Testing mutations in a small helical binder for a Bacteroidales DUF4878 domain

Target, a DUF4878 domain-containing protein from Bacteroidales: MANYATNIFHARTENKTDLDKIEAFLDDTFSEFTNRYGDSVDAEFSSRWVYPEEEIKKLVESLEDKDKVYIKILTYEFEDEYVSFRIFSQGEWKVKLVTE
Starting binder, a minibinder of 88 residues: SEEAKEYLRELLERAREYFEEKSEKAGGSPSGREKKRKMERYFRLFSAFTLVFLEDIEEDPEEAELEVKDAEDRFDEFLERIDELDDQ

The region of the target considered here is mostly a face of beta strands. It mixes greasy and aromatic residues (I8, L74, Y76, F78, F85, L97) with acids (E44, E77, E79, E81) and bases (R12, K72, K96). A good partner therefore has to offer hydrophobic surface in some places and the right charge in others. The mutations fall on helix 2 and helix 3 of the binder and on the loop between them.

Every structure and every outcome below is the output of a structure prediction model, and none has been checked by experiment. Each candidate is compared with the working design, meaning the best design so far, and its mutations are kept only if it replaces that design. At the start, the model does not place the binder on the target with confidence, so its contacts cannot be read.

For the R41K + E63L + E77K candidate, predicted affinity for the target falls relative to the working design, which stays unchanged. R41 is on helix 2, and E63 and E77 are on helix 3. R41K keeps a positive charge, E63L swaps an acid for a greasy side chain, and E77K reverses a charge. Without a trustworthy pose the contacts cannot say which change matters. The lost acid at 63 may contribute, since leucine cannot pair with a basic target residue.

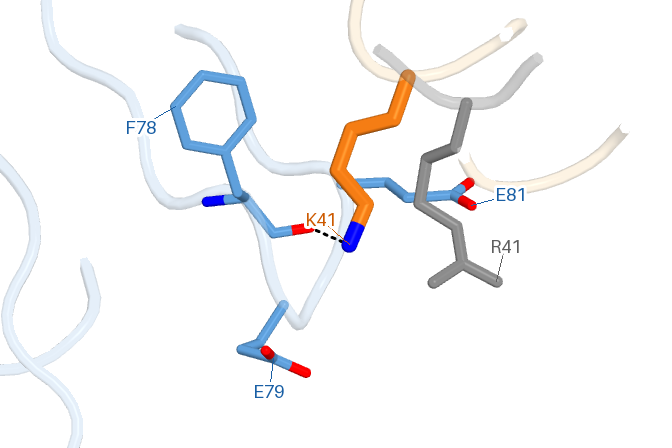
Close-up of R41K, with the old side chain in gray, the new one in orange and the target's F78, E79 and E81 in blue. These views use one predicted model apiece and draw its polar contacts as dashes; only those that persist from model to model count as bonds in the text.

R41L + F49Y + E77R vs. the working design, in predicted binding: advantage to the working design, so nothing is carried forward. R41L removes a positive charge from helix 2, F49Y adds a hydroxyl to an aromatic ring on the same helix, and E77R reverses a charge on helix 3. The pose is again too uncertain to show contacts. One possibility is that position 49 sits in greasy surroundings, where tyrosine's extra polarity is unwelcome.

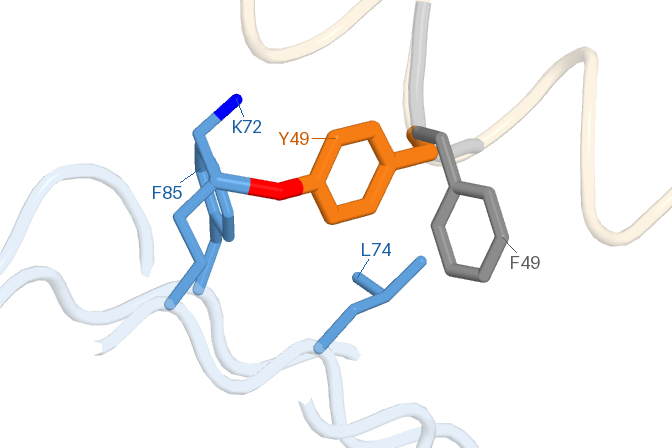
Close-up of F49Y, with the old binder laid onto the new pose and the target's K72, L74 and F85 drawn.

Under F53N + E63A + L66K, the interface with the target is predicted to become weaker, and the working design stands. F53 is on helix 2, and E63 and L66 are on helix 3. Asparagine replaces an aromatic ring with a small polar group, alanine removes an acid, and lysine puts a charge where leucine was. No reliable contacts are available before or after. A plausible reason is the loss of two hydrophobic side chains at once, though the candidate cannot separate them from E63A.

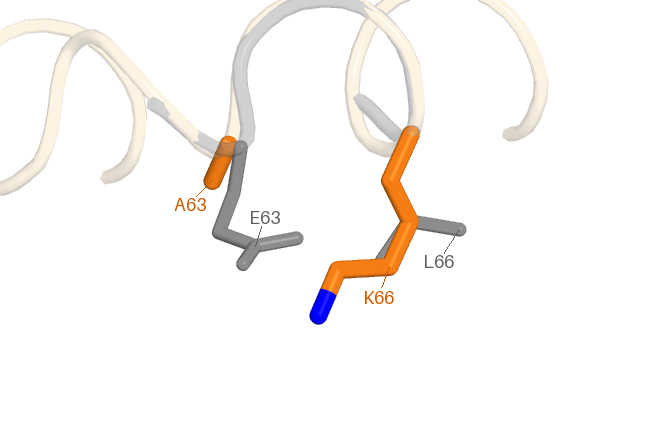
Close-up of E63A and L66K, with the old binder laid onto the new pose and no target residue close enough to be drawn.

Probably, A48W + F49K + E77Q leaves the binder binding the target less tightly than the working design, by the model's prediction, and the three mutations are dropped. A48W puts a very large ring in place of a very small side chain on helix 2. Next to it, F49K trades a ring for a charged chain, and on helix 3 E77Q removes a charge while keeping the length. The contacts remain unreadable. Lysine at 49 is a likely problem if that position needs a greasy group.

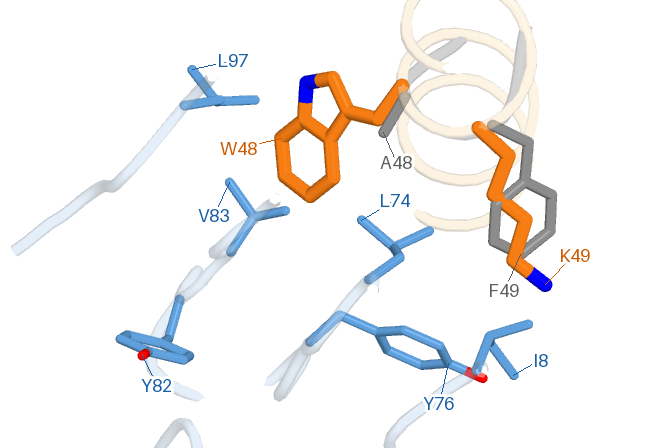
Close-up of A48W and F49K, with the old binder laid onto the new pose and the target's I8, L74, Y76, Y82, V83 and L97 drawn.

If L45R + F53Y + E63L is tested, it is expected to come out behind the working design, which is kept. L45 and F53 are on helix 2, and E63 is on helix 3. L45R replaces a greasy side chain with a long charged one, F53Y keeps the ring but adds a hydroxyl, and E63L removes an acid. There is still no dependable set of contacts to compare. The charge at 45 may be costly if leucine was packing against something hydrophobic.

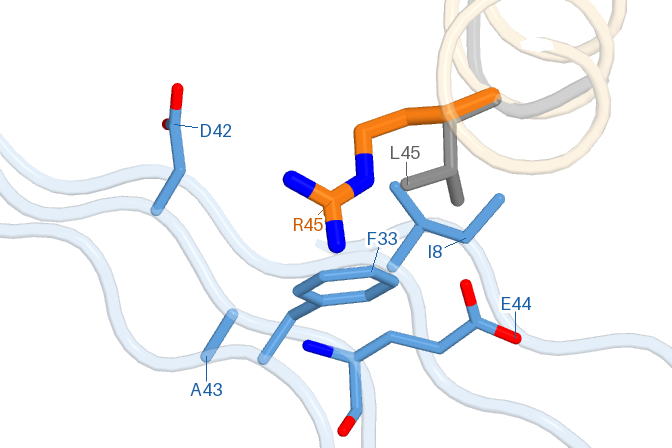
Close-up of L45R, with the old binder laid onto the new pose and the target's I8, F33, D42, A43 and E44 drawn.

Once D56Q + R74F + E77F is made, the binder is predicted to grip the target about as tightly as the working design does, so the working design is not replaced. D56Q, on helix 2, removes a negative charge. R74F and E77F, on helix 3, turn one basic and one acidic residue into aromatic rings. These are large changes in character, yet they bring no net gain or loss. With no confident placement, the contacts do not explain why.

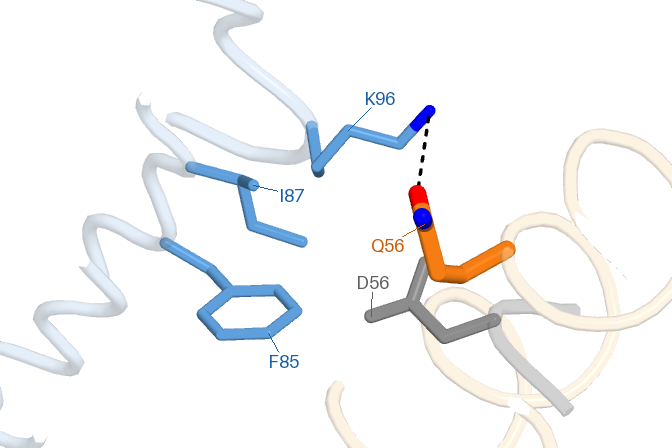
Close-up of D56Q, with the target's F85, I87 and K96 drawn.

For the F49A candidate, predicted affinity for the target falls relative to the working design, and phenylalanine stays. This is a single mutation on helix 2, so the loss belongs to position 49 alone. Alanine is still nonpolar, but it has no ring and far less bulk. The contacts cannot be read, but the likely reason is that this position needs a large greasy side chain, which would also fit the results with tyrosine and lysine there.

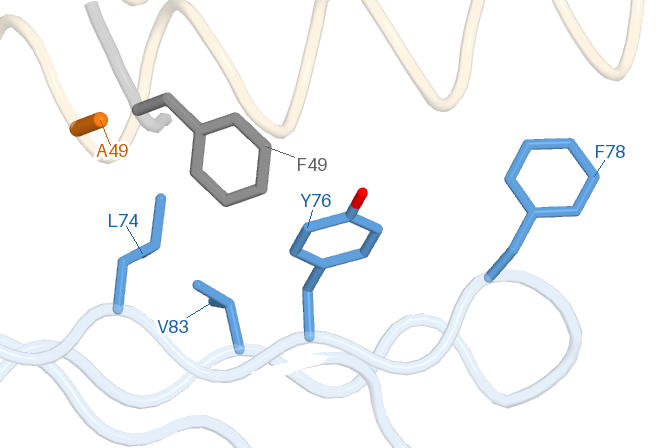
Close-up of F49A, with the target's L74, Y76, F78 and V83 drawn.

A48V + R74A + E77V vs. the working design, in predicted binding: advantage to the working design, so none of the three is kept. A48V adds some bulk on helix 2. On helix 3, R74A and E77V cut two long charged side chains down to small nonpolar ones. The model gives no firm contacts for any of them. Added bulk at 48 is one candidate cause, since tryptophan there also came in a weaker combination, but the other two mutations could matter as much.

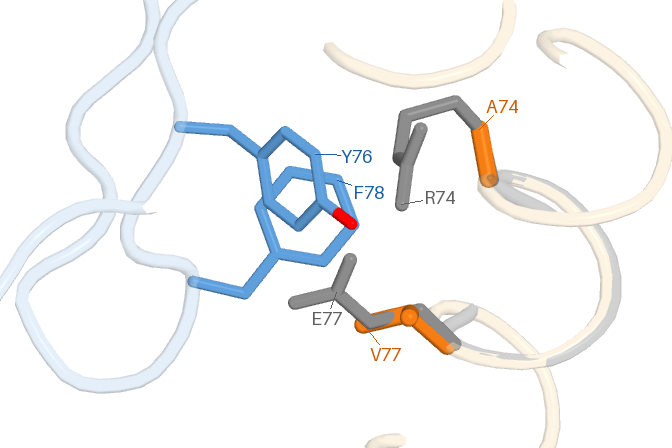
Close-up of R74A and E77V, with the old binder laid onto the new pose and the target's Y76 and F78 drawn.

Under Y42S + L45R + D70N, the interface with the target is predicted to become weaker, and the working design remains as it was. Y42S strips a ring from helix 2, L45R again puts a positive charge where leucine was, and D70N neutralizes an acid on helix 3. The placement is too uncertain for contacts to settle the matter. As before, a charge in place of a greasy side chain at 45 is a reasonable suspect, not a proven one.

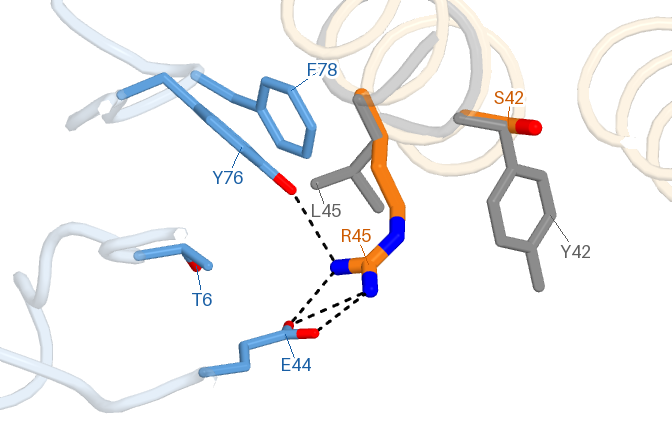
Close-up of Y42S and L45R, with the old binder laid onto the new pose and the target's T6, E44, Y76 and F78 drawn.

Probably, Y42W + R44P + D60L leaves the binder binding the target less tightly than the working design, in the model's estimate, and the mutations are discarded. Y42W enlarges a ring on helix 2, R44P puts proline within the same helix, and D60L places a greasy residue in the loop after it. No contacts can be compared. Proline fits poorly inside a helix, so R44P may well disturb the binder itself, but it was not tried alone.

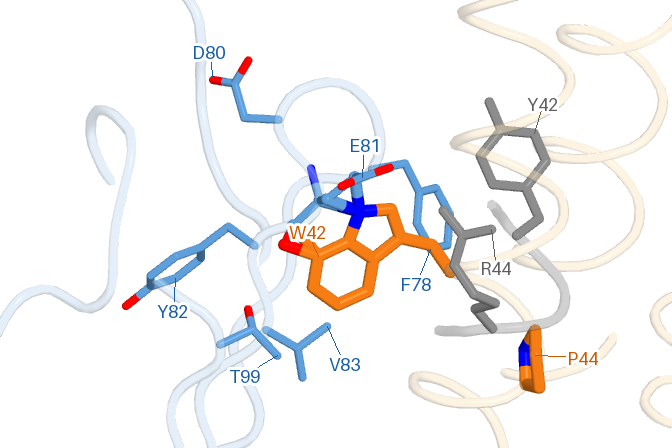
Close-up of Y42W and R44P, with the target's F78, D80, E81, Y82, V83 and T99 drawn.

If Y42W + L45K + R74K is tested, it is expected to come out behind the working design, which is retained. Y42 and L45 are on helix 2, and R74 is on helix 3. Y42W again brings the larger ring, L45K replaces leucine with a charged chain, and R74K keeps the positive charge in a different shape. The pose is still not secure enough to give contacts. Lysine at 45 raises the same doubt as arginine did: a charge probably suits this position badly.

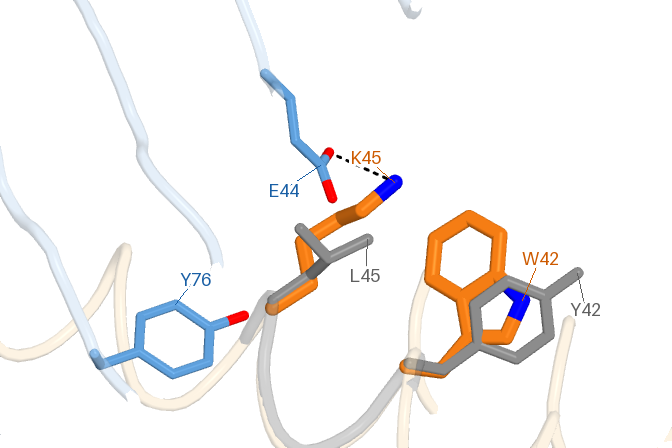
Close-up of Y42W and L45K, with the old binder laid onto the new pose and the target's E44 and Y76 drawn.

Once V52A is made, the binder is predicted to grip the target far more tightly than the working design does, so V52A is carried forward. This is a single mutation on helix 2, and the credit is its own. Before it, the model could not place the binder confidently. After it, A52 rests against the target's F85 and L97, and the contacts of other residues can be read too. Valine's bulk, branched close to the backbone, was probably in the way, and the smaller alanine relieves it.

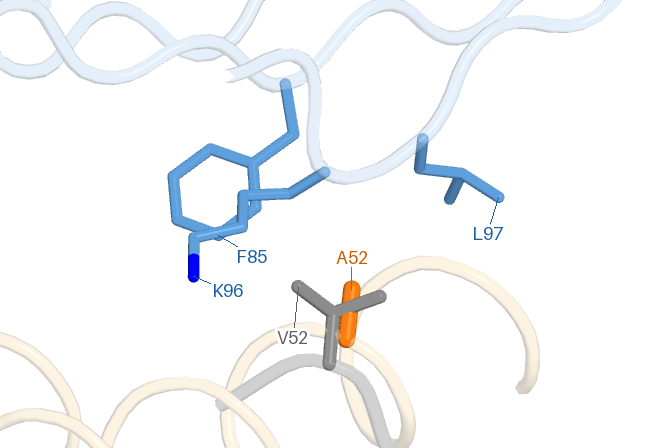
Close-up of V52A, with the target's F85, K96 and L97 drawn.

For the Y42F + L45V + D60E candidate, predicted affinity for the target rises relative to the working design, and all three mutations join V52A. On helix 2, Y42 packed against the target's F78 and E79 and made a hydrogen bond to E79. F42 keeps the packing and loses the bond. V45 touches the same target residues as L45 did: F78, E81 and V83. In the loop, neither D60 nor E60 holds a lasting contact. Elsewhere, the binder's R81 gains a salt bridge with E79, while F53 loses its packing on L74. The new salt bridge may make up for the lost hydrogen bond, but the three mutations cannot be ranked.

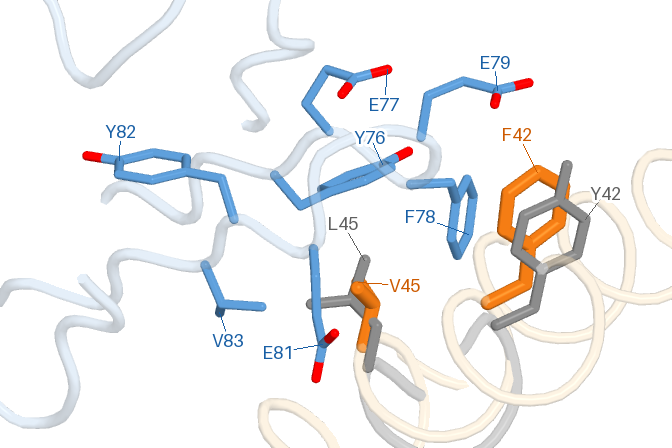
Close-up of Y42F and L45V, with the target's Y76, E77, F78, E79, E81, Y82 and V83 drawn.

F53M + E59R + R74V vs. the working design, in predicted binding: a tie, so the working design is left alone. On helix 2, F53 packed on the target's F85, while M53 packs on L74 instead. E59 paired with K96, and R59 sets a like charge near that lysine. On helix 3, R74 packed on I8, L74 and Y76 and hydrogen-bonded to Y76, while V74 keeps only the packing on Y76. Meanwhile the binder's F49 gains contacts with S84, F85 and L97, and this extra packing may offset the losses.

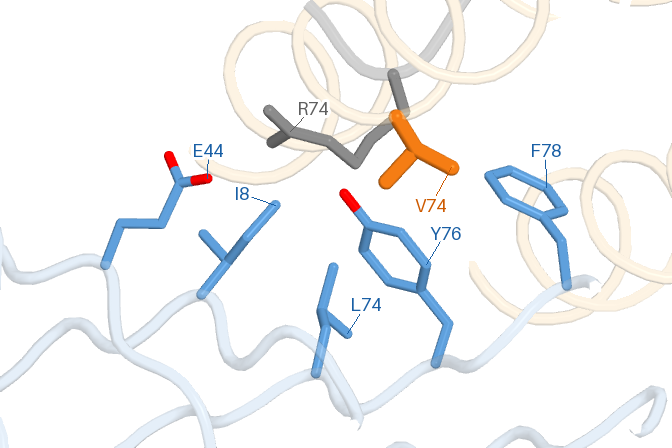
Close-up of R74V, with the target's I8, E44, L74, Y76 and F78 drawn.

Under K38R + D56N + R81K, the interface with the target is predicted to become stronger, and all three mutations are carried forward. On helix 2, K38 came only loosely near the target's E79, and R38 forms a salt bridge with it. D56 paired with K96, while N56 gives that up and packs on F85. On helix 3, R81 packed on F78 and paired with E79, while K81 keeps only the packing. F53 regains contact with L74, and E67 now packs on K72. The added packing may be part of the gain, but no single mutation can claim it.

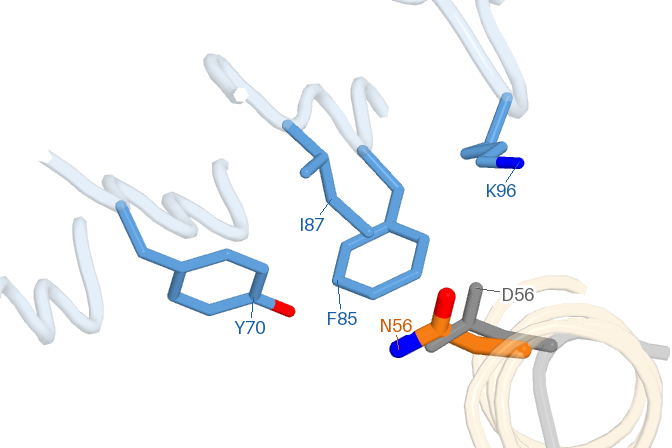
Close-up of D56N, with the target's Y70, F85, I87 and K96 drawn.

Probably, A52Q + F53Y + E60Q leaves the binder binding the target just as tightly as the working design, as modelled, so none of these mutations is adopted. On helix 2, Q52 still packs on F85 and L97, and Y53 still packs on L74 and F85. In the loop, E60 was only near Y70 and S89, and Q60 packs on Y70. R74 gains a salt bridge with E44, and the binder's F78 now meets the target's F78. Against that, E63 loses Y70, L66 loses K72 and R74 loses L74. Gains and losses may simply cancel.

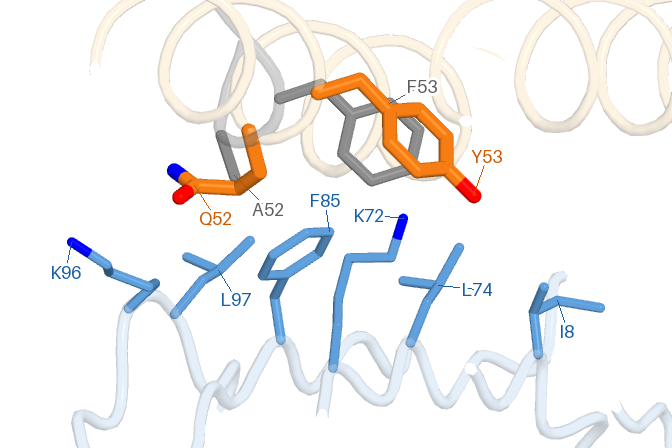
Close-up of A52Q and F53Y, with the target's I8, K72, L74, F85, K96 and L97 drawn.

If R41F + D70P + E77L is tested, it is expected to come out far behind the working design, which is kept. On helix 2, R41 formed a salt bridge with the target's E79, a hydrogen bond to that residue's backbone, and packing on E81. On helix 3, D70 paired with K72, and E77 hydrogen-bonded to Y76 while packing on Y76 and F78. With all three changed, the model no longer finds a placement it trusts. Neither phenylalanine nor proline carries a charge, so the loss of two salt bridges is a likely part of the cause.

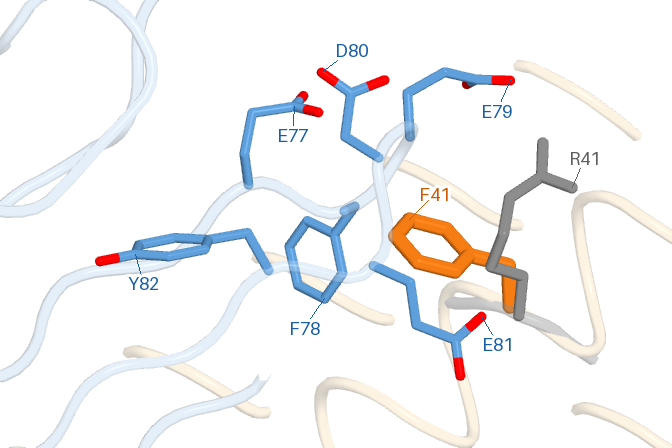
Close-up of R41F, with the variant laid onto the earlier design's pose and the target's E77, F78, E79, D80, E81 and Y82 drawn.

Once F78A is made, the binder is predicted to grip the target far more loosely than the working design does, so phenylalanine stays. This is a single mutation on helix 3. The binder's F78 had only slight contact with the target's F78, and A78 has no lasting contact at all. That small difference does not account for so large a drop. The binder also settles in a different pose, so the ring's bulk probably matters more for how the binder is positioned than for direct contact.

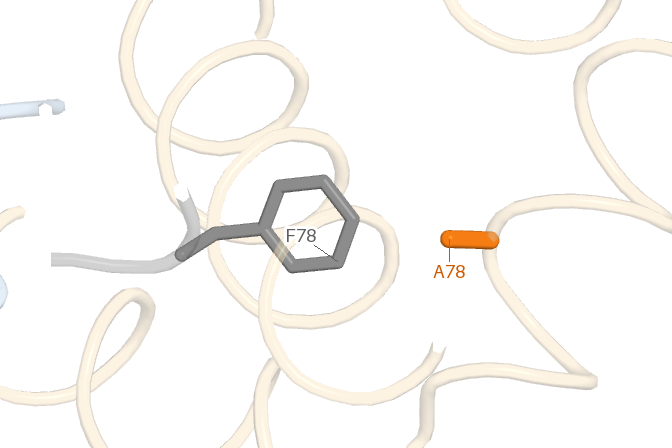
Close-up of F78A, with the old binder laid onto the new pose and no target residue close enough to be drawn.

For the R41M + F42M + E59Q candidate, predicted affinity for the target falls relative to the working design, and nothing is carried forward. All three positions are on helix 2. M41 packs on the target's E79, D80 and E81 but loses R41's salt bridge and hydrogen bond to E79. M42 touches the same residues as F42, namely F78 and E79. Q59 replaces a salt bridge with K96 by a hydrogen bond. F49 and the binder's F78 both gain packing on the target's F78, yet the result is still weaker. Methionine cannot answer E79's charge, which may explain part of it.

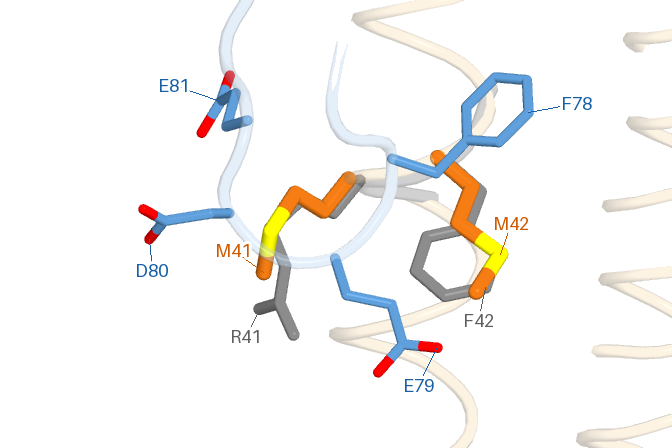
Close-up of R41M and F42M, with the target's F78, E79, D80 and E81 drawn.

The best design overall is the one that carries K38R, Y42F, L45V, V52A, D56N, D60E and R81K. It is predicted to bind far better than the starting binder, and the model now places it on the target with confidence.

Best design: SEEAKEYLRELLERAREYFEEKSEKAGGSPSGREKKRRMERFFRVFSAFTLAFLENIEEEPEEAELEVKDAEDRFDEFLEKIDELDDQ

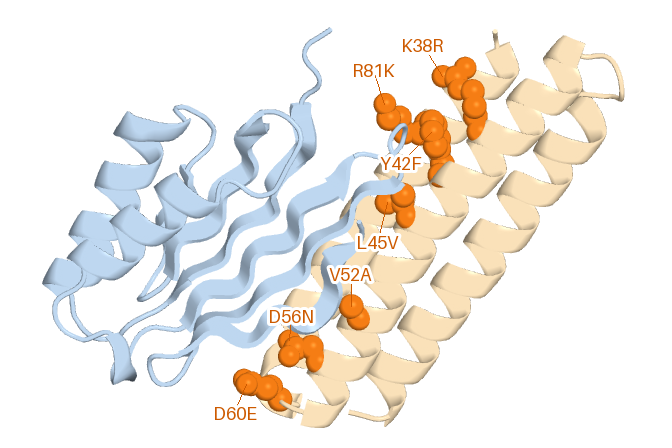
The whole complex of the best design, with the target in pale blue, the binder in pale orange, and the side chains that differ from the start shown as orange spheres.

What does this target want from a binder? The predictions favor a greasy strip along helix 2, flanked by charges that oppose the target's own.

The greasy strip is the best supported part. Position 49 favors phenylalanine, which packs on L74, Y76 and V83: alanine alone was weaker, and tyrosine and lysine came in weaker combinations. Position 52 favors a side chain without valine's branched bulk. Alanine brought the largest gain, and glutamine came level in company. Position 45 favors a modest greasy residue facing F78, E81 and V83, since valine was part of a gain while arginine and lysine appeared only in losing combinations. At 42, phenylalanine was part of a gain, while serine, tryptophan and methionine were not. Position 53 looks more forgiving: methionine and tyrosine each came level once, though tyrosine was also in a weaker candidate, as was asparagine.

The charges come next. Arginines at 38, 41 and 44 face the acids E79 and E81. Every replacement tried at 41 (lysine, leucine, phenylalanine and methionine) came out behind, though always alongside other mutations. Acids at 59, 63, 67 and 70 face the bases K96, R12 and K72. The predictions favor keeping 63 and 70 acidic, again without a test of either alone. Position 59 is less clear, since arginine there came level in one combination and glutamine was in a weaker one.

On helix 3, the binder's F78 is worth keeping even though it hardly meets the target. E77 contacts Y76 and F78, and its replacements mostly came out behind, but phenylalanine was in a combination that held level. R74 is similarly unsettled: phenylalanine and valine came level in company, while alanine and lysine did not. The loop position 60 seems to matter little.

What the predictions advise against is charge in the greasy strip, loss of the large ring at 49 or 78, bulk at 48, and proline within either helix. The warnings about 48 and proline rest on combinations only, so they are worth testing one mutation at a time.